# Nanobody substitutions at the interface with a Propionispora protein

The target was a putative membrane protein from Propionispora, possibly a single domain of it.

Target sequence: MSFIDGYIRFFLGIPGQMAFDLAKDYQYAIYAFGFVYGIFVTMGAYNYRTILPRCSERFIAERLQHIKRPEGGISYEETEQIIADWKQMINSLPKYMCIMGKRDYWVVWPDGDEYAEKLRIDHGYIKKIHDRLQQQS

Starting nanobody (the binder, numbered sequentially): QVQLVETGGGLVQAGGSLRLSCATSGFISNNNLAGWYRQAPGKERELVASIIPGVPPRYADSVKGRFTISRDNAKNTISLEMNSLKPDDTAVYYCNIYDLLDPDYNNWGQGTQVTVSS

Predicted complex (target, then binder):
């Protein structure tokens, strides 16, 4: 025990000494937890900004390829089915595909309904992608 | 690197059945979208069936109810069971696997011929 540690313990009360000793005993566990948390926050932010939007666009574009029409229209029921399929795909993702947006204090684990809200995957989004694909053909 | 090998094609009479298999040299992950495509002479390649874990399989309207796509992660294979075959199903069938999370992981097989006689 260093001189400084002994000095601190001398001026702390019994409850203070117990709290100080507990903090010293778990300091590396605290560092490890902070490191792991930082990794998840970094992954979550990257997934939210880059990976999930890109993955979602590719998935939806693939599903729209099953709905090719000369007229180029898309029905409400078809968009609802694509969103439901997308939500099921999200629910099957591994835990490291968590996200963290600006309003979150904690990472959000894969959940189709919650991700649809945070990533704004709705009927308007599906229609936008559909219209873009029709213009490119 | 990753190679896909289609097997199971051949000549079959109308109303018959075939089972196509796609073996991959690489690992099939839950993020892989697998599909079967076909290309008849003089036509564009069309998507026949697709599958991703956790989502019901999707089929082209022309094959719905007759074809079944399945996936065996333990054997790294994608299968297409084709029943009630029609002459219109005659085409070269291709297996495709791509990763929704990695745009560079998009692999095609060399194709297998399926011919349905009248």
């Amino acid at each position: 025990m260093s001189f400084i540690d002994g000095y601190i313990r001398f001026f702390l009360g019994i409850p203070g000494q117990m709290a100080f000793d507990l903090a010293k005993d778990y300091q590396y566990a605290i560092y490890a937890f902070g490191f792991v948390y930082g990794i998840f926050v970094t992954m979550g932010a990257y997934n939210y900004r880059t990976i999930l939007p890109r993955c979602s666009e590719r998935f939806i574009a693939e599903r729209l390829q099953h709905i090719k029409r000369p007229e180029g229209g898309i029905s409400y029921e078809e968009t609802e089915q694509i969103i439901a399929d997308w939500k099921q795909m999200i629910n099957s993702l591994p835990k490291y595909m968590c996200i963290m947006g600006k309003r979150d204090y904690w990472v959000v684990w894969p959940d189709g309904d919650e991700y649809a809200e945070k990533l704004r995957i709705d009927h308007g989004y599906i229609k936008k992608i559909h219209d873009r694909l029709q213009q490119q053909s | 690197q990753v190679q896909l090998v289609e097997t199971g094609g051949g000549l079959v009479q109308a109303g018959g059945s075939l089972r196509l298999s796609c073996a991959t040299s690489g690992f099939i992950s839950n993020n892989n979208l697998a599909g079967w495509y076909r290309q008849a002479p003089g036509k564009e390649r069309e998507l026949v069936a697709s599958i991703i874990p956790g989502v019901p399989p999707r089929y082209a309207d022309s094959v719905k109810g007759r074809f079944t796509i399945s996936r065996d992660n333990a054997k790294n294979t994608i299968s297409l069971e084709m029943n009630s075959l029609k002459p219109d199903d005659t085409a070269v069938y291709y297996c495709n696997i791509y990763d929704l999370l990695d745009p560079d992981y998009n692999n095609w097989g060399q194709g297998t011929q399926v011919t349905v006689s009248s």

All structures and binding effects described here were computed rather than measured, and remain predictions however plausible they seem.

## The CDR loops against the target helices

The first mutant combined I52->F in CDR2 with Y98->F in CDR3, and it outperformed the starting design in silico. I52 had only grazed target F59, R63 and M89, whereas the larger F52 settled against target M89, a favorable pairing of an aromatic ring with methionine. F98 lay against target R58 as the tyrosine had, so that contact needed no hydroxyl. Binder L47 also gained contact with target E62 and Q65. Both substitutions were kept, and this mutant became the reference, the running best used for comparison.

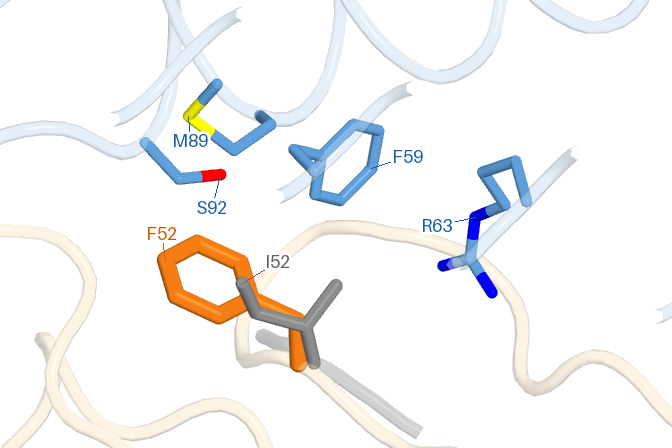
I52->F beside target F59, R63, M89 and S92, with the old side chain in gray, the new one in orange and target residues in blue. Dashes in these pictures mark polar contacts in a single prediction; the text goes by what most predictions agree on, which may be fewer bonds.

With L33->N in CDR1 and Y105->F in CDR3, the nanobody was predicted to bind much more tightly. L33 had rested against the acidic target E62, while N33 hydrogen-bonded to both target E62 and R63. An amide plausibly suited this charged patch better than a hydrocarbon, although the substitution was not tested alone. Position 105 touched target R58 only lightly with either ring. An unfavorable approach between binder R58 and target R63 also disappeared. This mutant became the reference.

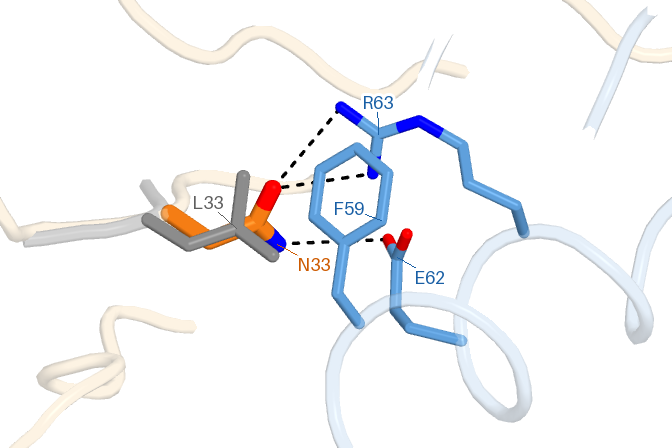
L33->N with target F59, E62 and R63.

Y59->F in CDR2 together with F98->G was predicted to weaken binding greatly. F59 of the binder gained a backbone hydrogen bond to target H66, but glycine removed the ring that had covered target R58 and E62. Binder N33 also lost its hydrogen bonds to target E62 and R63, suggesting that the ring had helped to organize the neighboring contacts. The reference was unchanged.

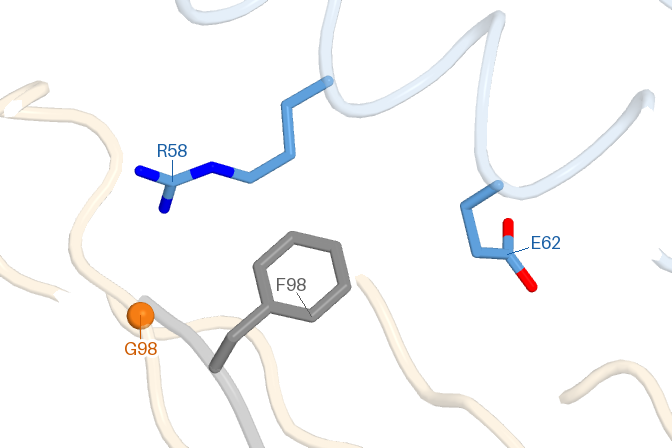
F98->G with target R58 and E62.

The CDR2 pair F52->I and P53->L underperformed the reference in silico and was discarded. F52 had spanned target F59 and M89, whereas I52 contacted target F59 and E62, giving up the methionine. Position 53 remained at the fringe, near target S92. The hydrogen bonds from binder N33 to target E62 and R63, and from binder S50 to target H66, were lost. Either the smaller side chain or the loss of proline's rigidity could have unsettled the loop.

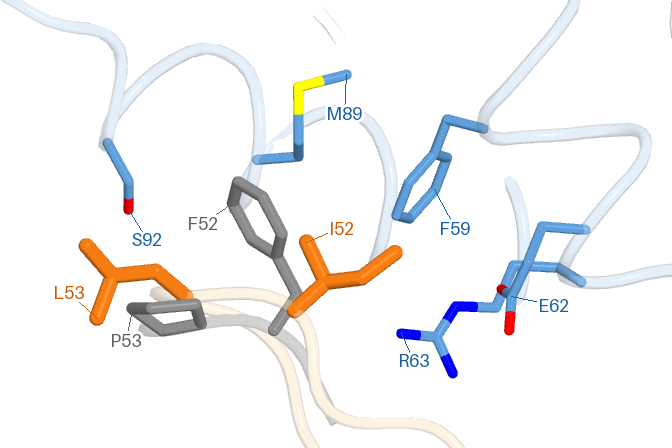
F52->I and P53->L with target F59, E62, R63, M89 and S92.

## CDR3 and the target loop around P94

A mutant carrying V55->L, L100->N, L101->M and F105->Y was predicted to bind more tightly than the reference. L101 had contacted target C55 and M97, while the longer, flexible M101 lay along target L93, P94, Y96 and M97, a largely hydrophobic loop. The restored Y105 formed a backbone hydrogen bond to target R58. Binder L55 kept contact with target D85 and Q88, and N100 with target M89, but both positions let go of target F59, which binder F98 now reached.

There were apparent costs: position 55 lost target M89, binder N33 lost its bond to target R63, and binder R58 again approached that like-charged residue. No substitution could be credited individually, and all four passed into the new reference.

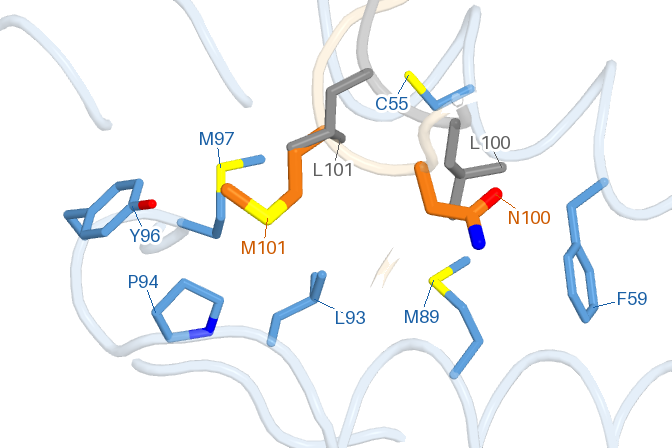
L101->M and L100->N with target C55, F59, M89, L93, P94, Y96 and M97.

## The surface around target R58 and E62

The combination of N33->T, F52->I, D99->E and Y105->E underperformed by a wide margin in silico, and no binding arrangement could be assigned with confidence. In the reference, N33 had hydrogen-bonded to target E62, F52 had covered target M89, and D99 and Y105 had made backbone hydrogen bonds to target R58. Glutamates near an arginine might seem attractive, but those bonds depended on main-chain placement, which acidic side chains would not necessarily preserve. The reference was retained.

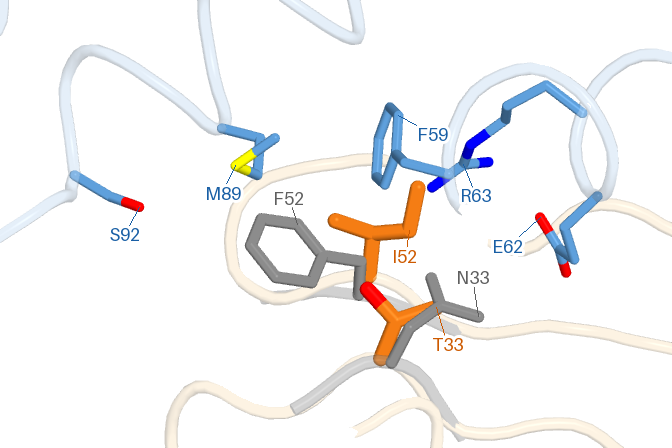
F52->I and N33->T, superposed on the reference pose, with target F59, E62, R63, M89 and S92.

G54->K with F98->H was predicted to bind far more weakly and was not kept. The modelled complex was too uncertain to supply new contacts. G54 had sat at the edge of the interface near target Q88, and F98 had lain across target R58, F59 and E62. The smaller, more polar histidine may have filled that site poorly, or the CDR2 turn may have needed the backbone freedom of glycine.

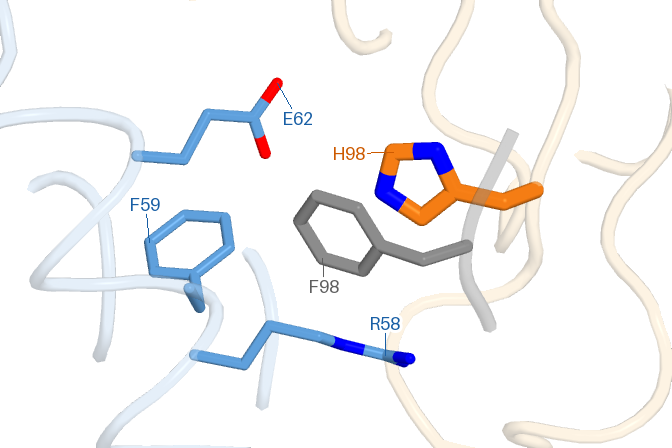
F98->H with target R58, F59 and E62.

Introducing F98->L and D99->S was predicted to weaken binding. S99 preserved the backbone hydrogen bond to target R58, as expected of a main-chain interaction. L98 still touched target R58 but no longer reached target F59 or E62, suggesting that hydrophobicity alone did not replace a broad, flat ring. Binder Y59 gained a backbone hydrogen bond to target H66, but the reference stood.

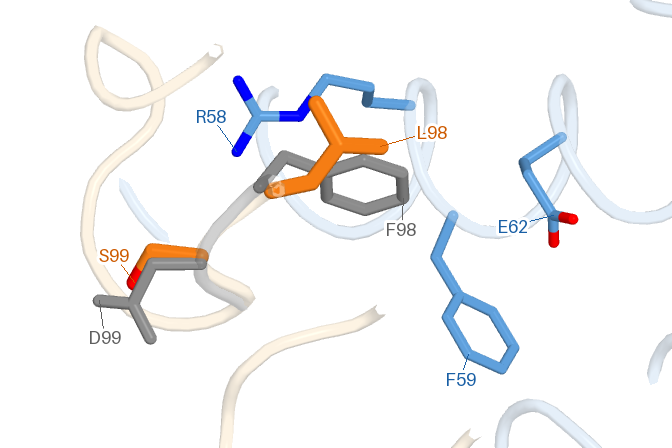
F98->L and D99->S with target R58, F59 and E62.

## CDR3 beside target I51 to R58, and the flanking loops

The mutant with N31->S in CDR1 and P103->S in CDR3 strongly underperformed in silico and was set aside. N31 had only brushed target S92, L93 and P94, and S31 made no consistent contact. S103 kept the backbone hydrogen bond to target R58 but lost the proline's fit against target I51, R54 and C55. The salt bridge from binder D104 to target R54 and the contact of binder M101 with target Y96 also vanished. Proline may therefore have both supplied a nonpolar surface and held the loop in shape.

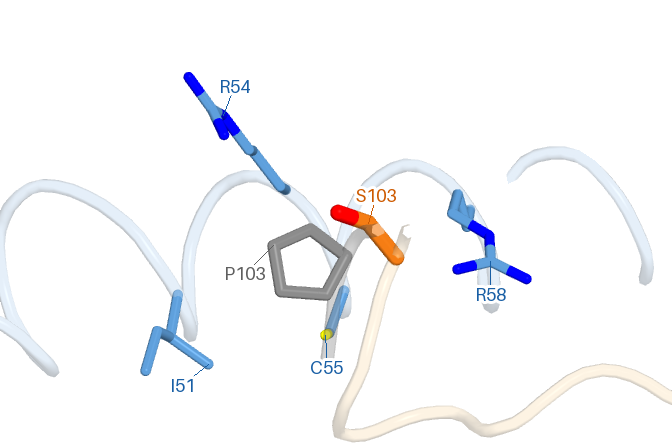
P103->S with target I51, R54, C55 and R58.

Together, S50->G, G54->A, M101->L and D102->S were predicted to weaken binding severely, leaving the nanobody without a reliable placement. Glycine removed the S50 hydroxyl that had bonded to target E62. The other substitutions altered the turn near target Q88, the side chain lying along the target loop at L93, P94, Y96 and M97, and a residue whose backbone bonded to target R58. Leucine at 101 had been compatible with earlier references, so it was unlikely to explain the result alone. None of these changes was kept.

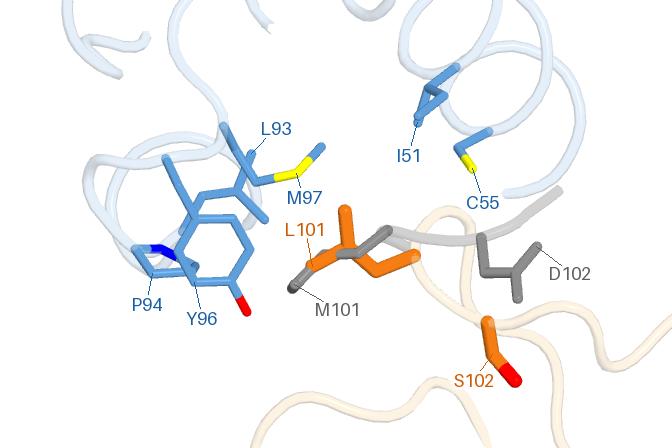
M101->L and D102->S, superposed on the reference pose, with target I51, C55, L93, P94, Y96 and M97.

When F98->G was paired with N100->L, the mutant was predicted to bind much more weakly, and it was dropped. L100 contacted target M89 just as N100 had, while G98 retained only a marginal contact with target R58. Binder F52 gained contact with target F59 and E62, but binder N33 lost its bond to target E62, and binder L47 lost target Q65. The same losses had accompanied the earlier F98->G mutant, supporting a structural role for the ring.

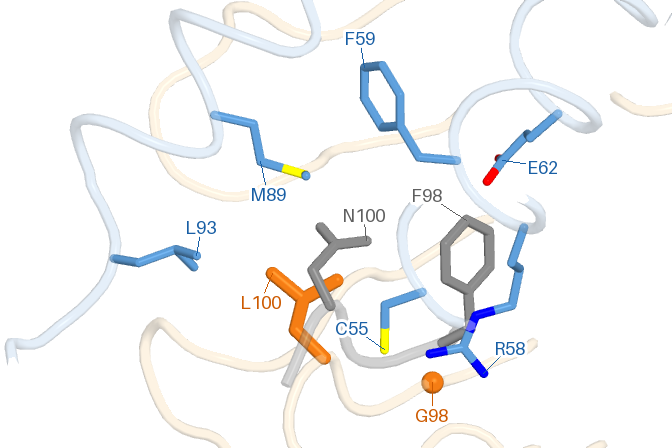
N100->L and F98->G with target C55, R58, F59, E62, M89 and L93.

## The outer edges of CDR2 and CDR3

The set R58->F, Y59->W, P103->S and Y105->G greatly underperformed the reference in silico, and its position on the target was unresolved. Binder R58 had lain against target R63 and hydrogen-bonded to its backbone, so phenylalanine removed a donor along with the charge repulsion. Binder Y59 had been only a peripheral neighbor of target H66. In CDR3, serine and glycine probably loosened the segment bonded to target R58. The reference remained in place.

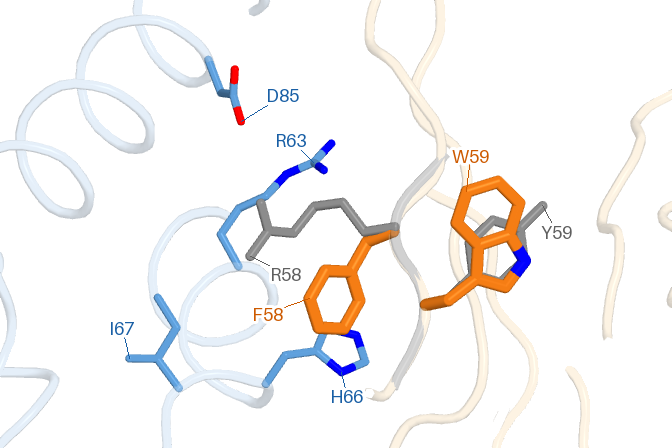
R58->F and Y59->W, superposed on the reference pose, with target R63, H66, I67 and D85.

Much weaker binding was predicted for Y59->S with P103->M, which was not carried forward. No dependable model of the complex emerged. Methionine was nonpolar enough for the site at target I51, R54 and C55, but it could not constrain the backbone as proline did. The slight contact of binder Y59 with target H66 offered little explanation, although a role within the nanobody could not be excluded.

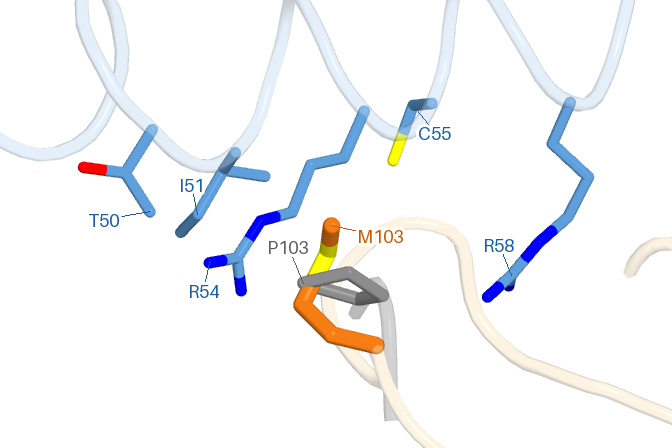
P103->M with target T50, I51, R54, C55 and R58.

A mutant bearing N31->S, L55->W, P103->Q and D104->Y was predicted to bind far more weakly, with no trustworthy docking geometry. Tyrosine could not reproduce the salt bridge from D104 to target R54, and glutamine replaced the adjacent proline. Tryptophan may also have crowded the site where L55 met target D85 and Q88, while N31 had contributed little direct contact. The reference was kept.

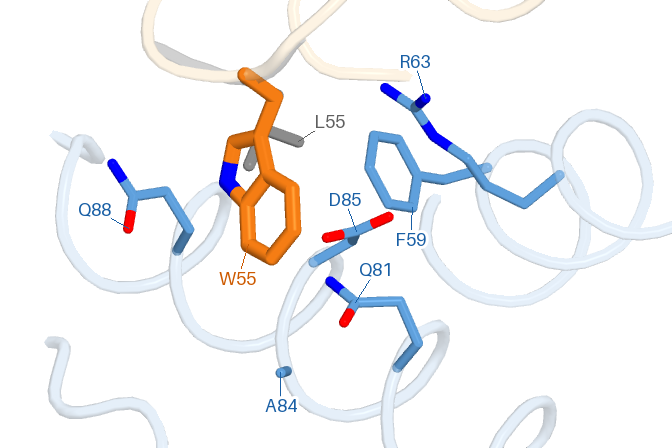
L55->W, superposed on the reference pose, with target F59, R63, Q81, A84, D85 and Q88.

S50->Y, L55->A, F98->L and Y105->R jointly led to a large predicted weakening of binding, and the mutant was rejected. Its orientation was uncertain, so only the former contacts offered clues. Tyrosine added bulk where S50 had bonded to target E62, while alanine and leucine reduced the surfaces facing target D85 and Q88 and target F59, respectively. R105 would also have brought a positive charge close to target R58.

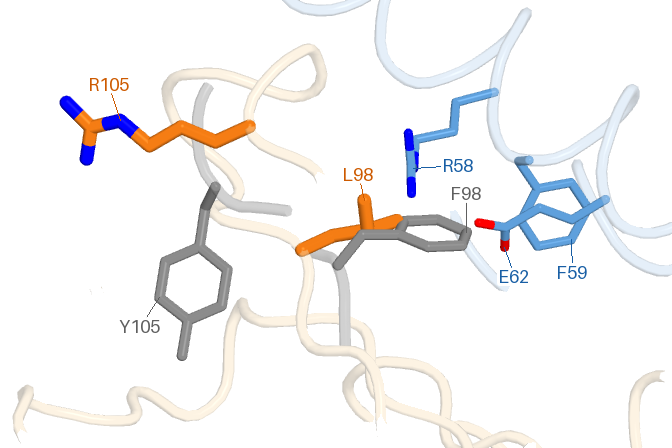
F98->L and Y105->R with target R58, F59 and E62.

With G54->R, L55->M, D99->N and P103->L, the nanobody underperformed markedly in silico and could not be placed convincingly. Methionine and asparagine were fairly conservative replacements at positions facing target D85 and Q88 and target R58, respectively. The loss of both the CDR2 glycine near target Q88 and the CDR3 proline beside target I51 seemed the likelier disturbance, though this was not isolated. The reference did not change.

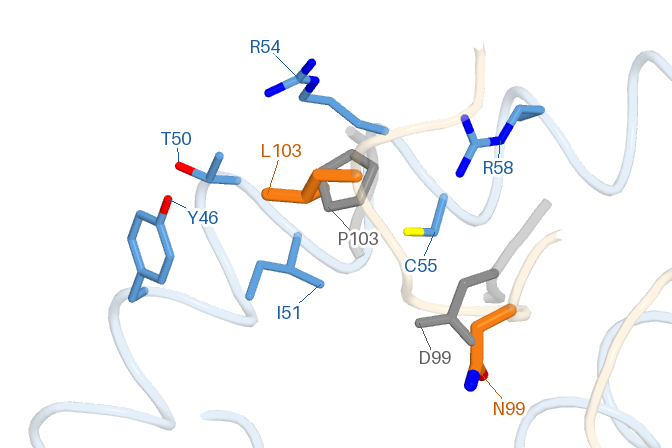
P103->L and D99->N, superposed on the reference pose, with target Y46, T50, I51, R54, C55 and R58.

The substitutions Y59->V, N100->Y, M101->F and P103->I were predicted to weaken binding substantially. The nanobody shifted on the target. Y100 reached target R58 and F59 and hydrogen-bonded to target E62, and F101 contacted target C55, M89, L93 and M97. However, F101 left target P94 and Y96, I103 touched only target R58, and V59 had no stable partner. Binder N33 and L47 both lost target E62. The larger rings apparently made their contacts at the expense of the overall fit, and the mutant was not adopted.

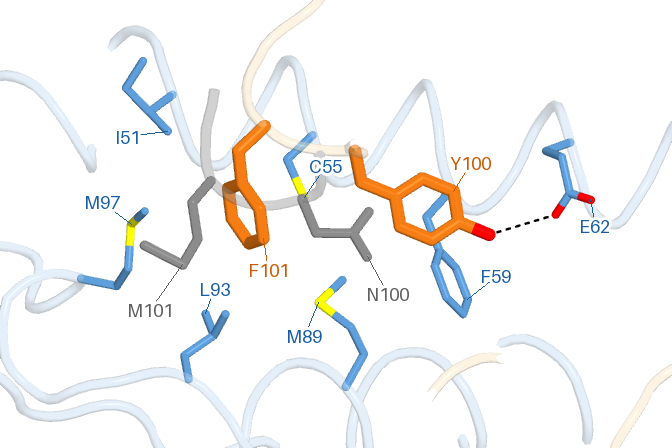
M101->F and N100->Y with target I51, C55, F59, E62, M89, L93 and M97.

## The complete interface

The best design overall was the fifth mutant, which differed from the start by L33->N, I52->F, V55->L, Y98->F, L100->N and L101->M. It was predicted to bind much more tightly than the starting nanobody, and its interface was modelled with confidence.

Final sequence: QVQLVETGGGLVQAGGSLRLSCATSGFISNNNNAGWYRQAPGKERELVASIFPGLPPRYADSVKGRFTISRDNAKNTISLEMNSLKPDDTAVYYCNIFDNMDPDYNNWGQGTQVTVSS

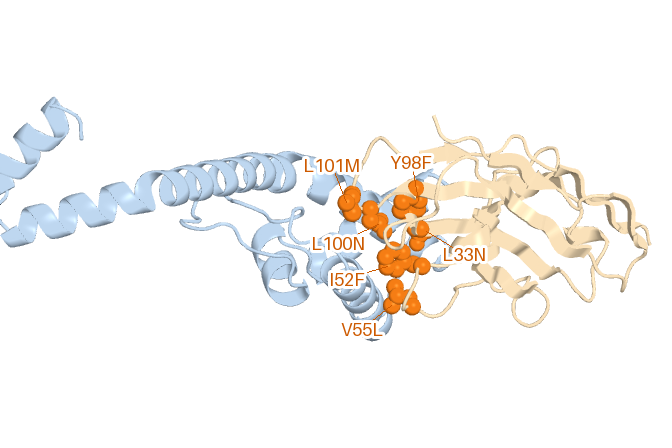
The final complex, with the target in pale blue, the binder in pale orange and side chains that differ from the start as orange spheres.

The predictions favored a CDR3 shaped around target R58, with backbone hydrogen bonds from binder D99, D102, P103 and Y105. They favored a phenyl ring at binder position 98 over target R58, F59 and E62, proline at 103 against target I51, R54 and C55, and an acid at 104 opposite target R54. A flexible hydrophobic side chain at 101 suited the target loop around P94.

Elsewhere, the favored design offered target E62 small hydrogen-bonding side chains at binder positions 33 and 50, and target M89 an aromatic ring at 52. Binder L47 lay against target E62, Q65 and H66, and binder L55 against target D85 and Q88.

The predictions disfavored smaller or more polar replacements for binder F98, and every mutant that replaced binder P103 or G54 underperformed, as did those with large rings at 50, 55 or 100. Because substitutions always came in groups, these preferences were inferences, best supported by the recurring results at positions 98 and 103.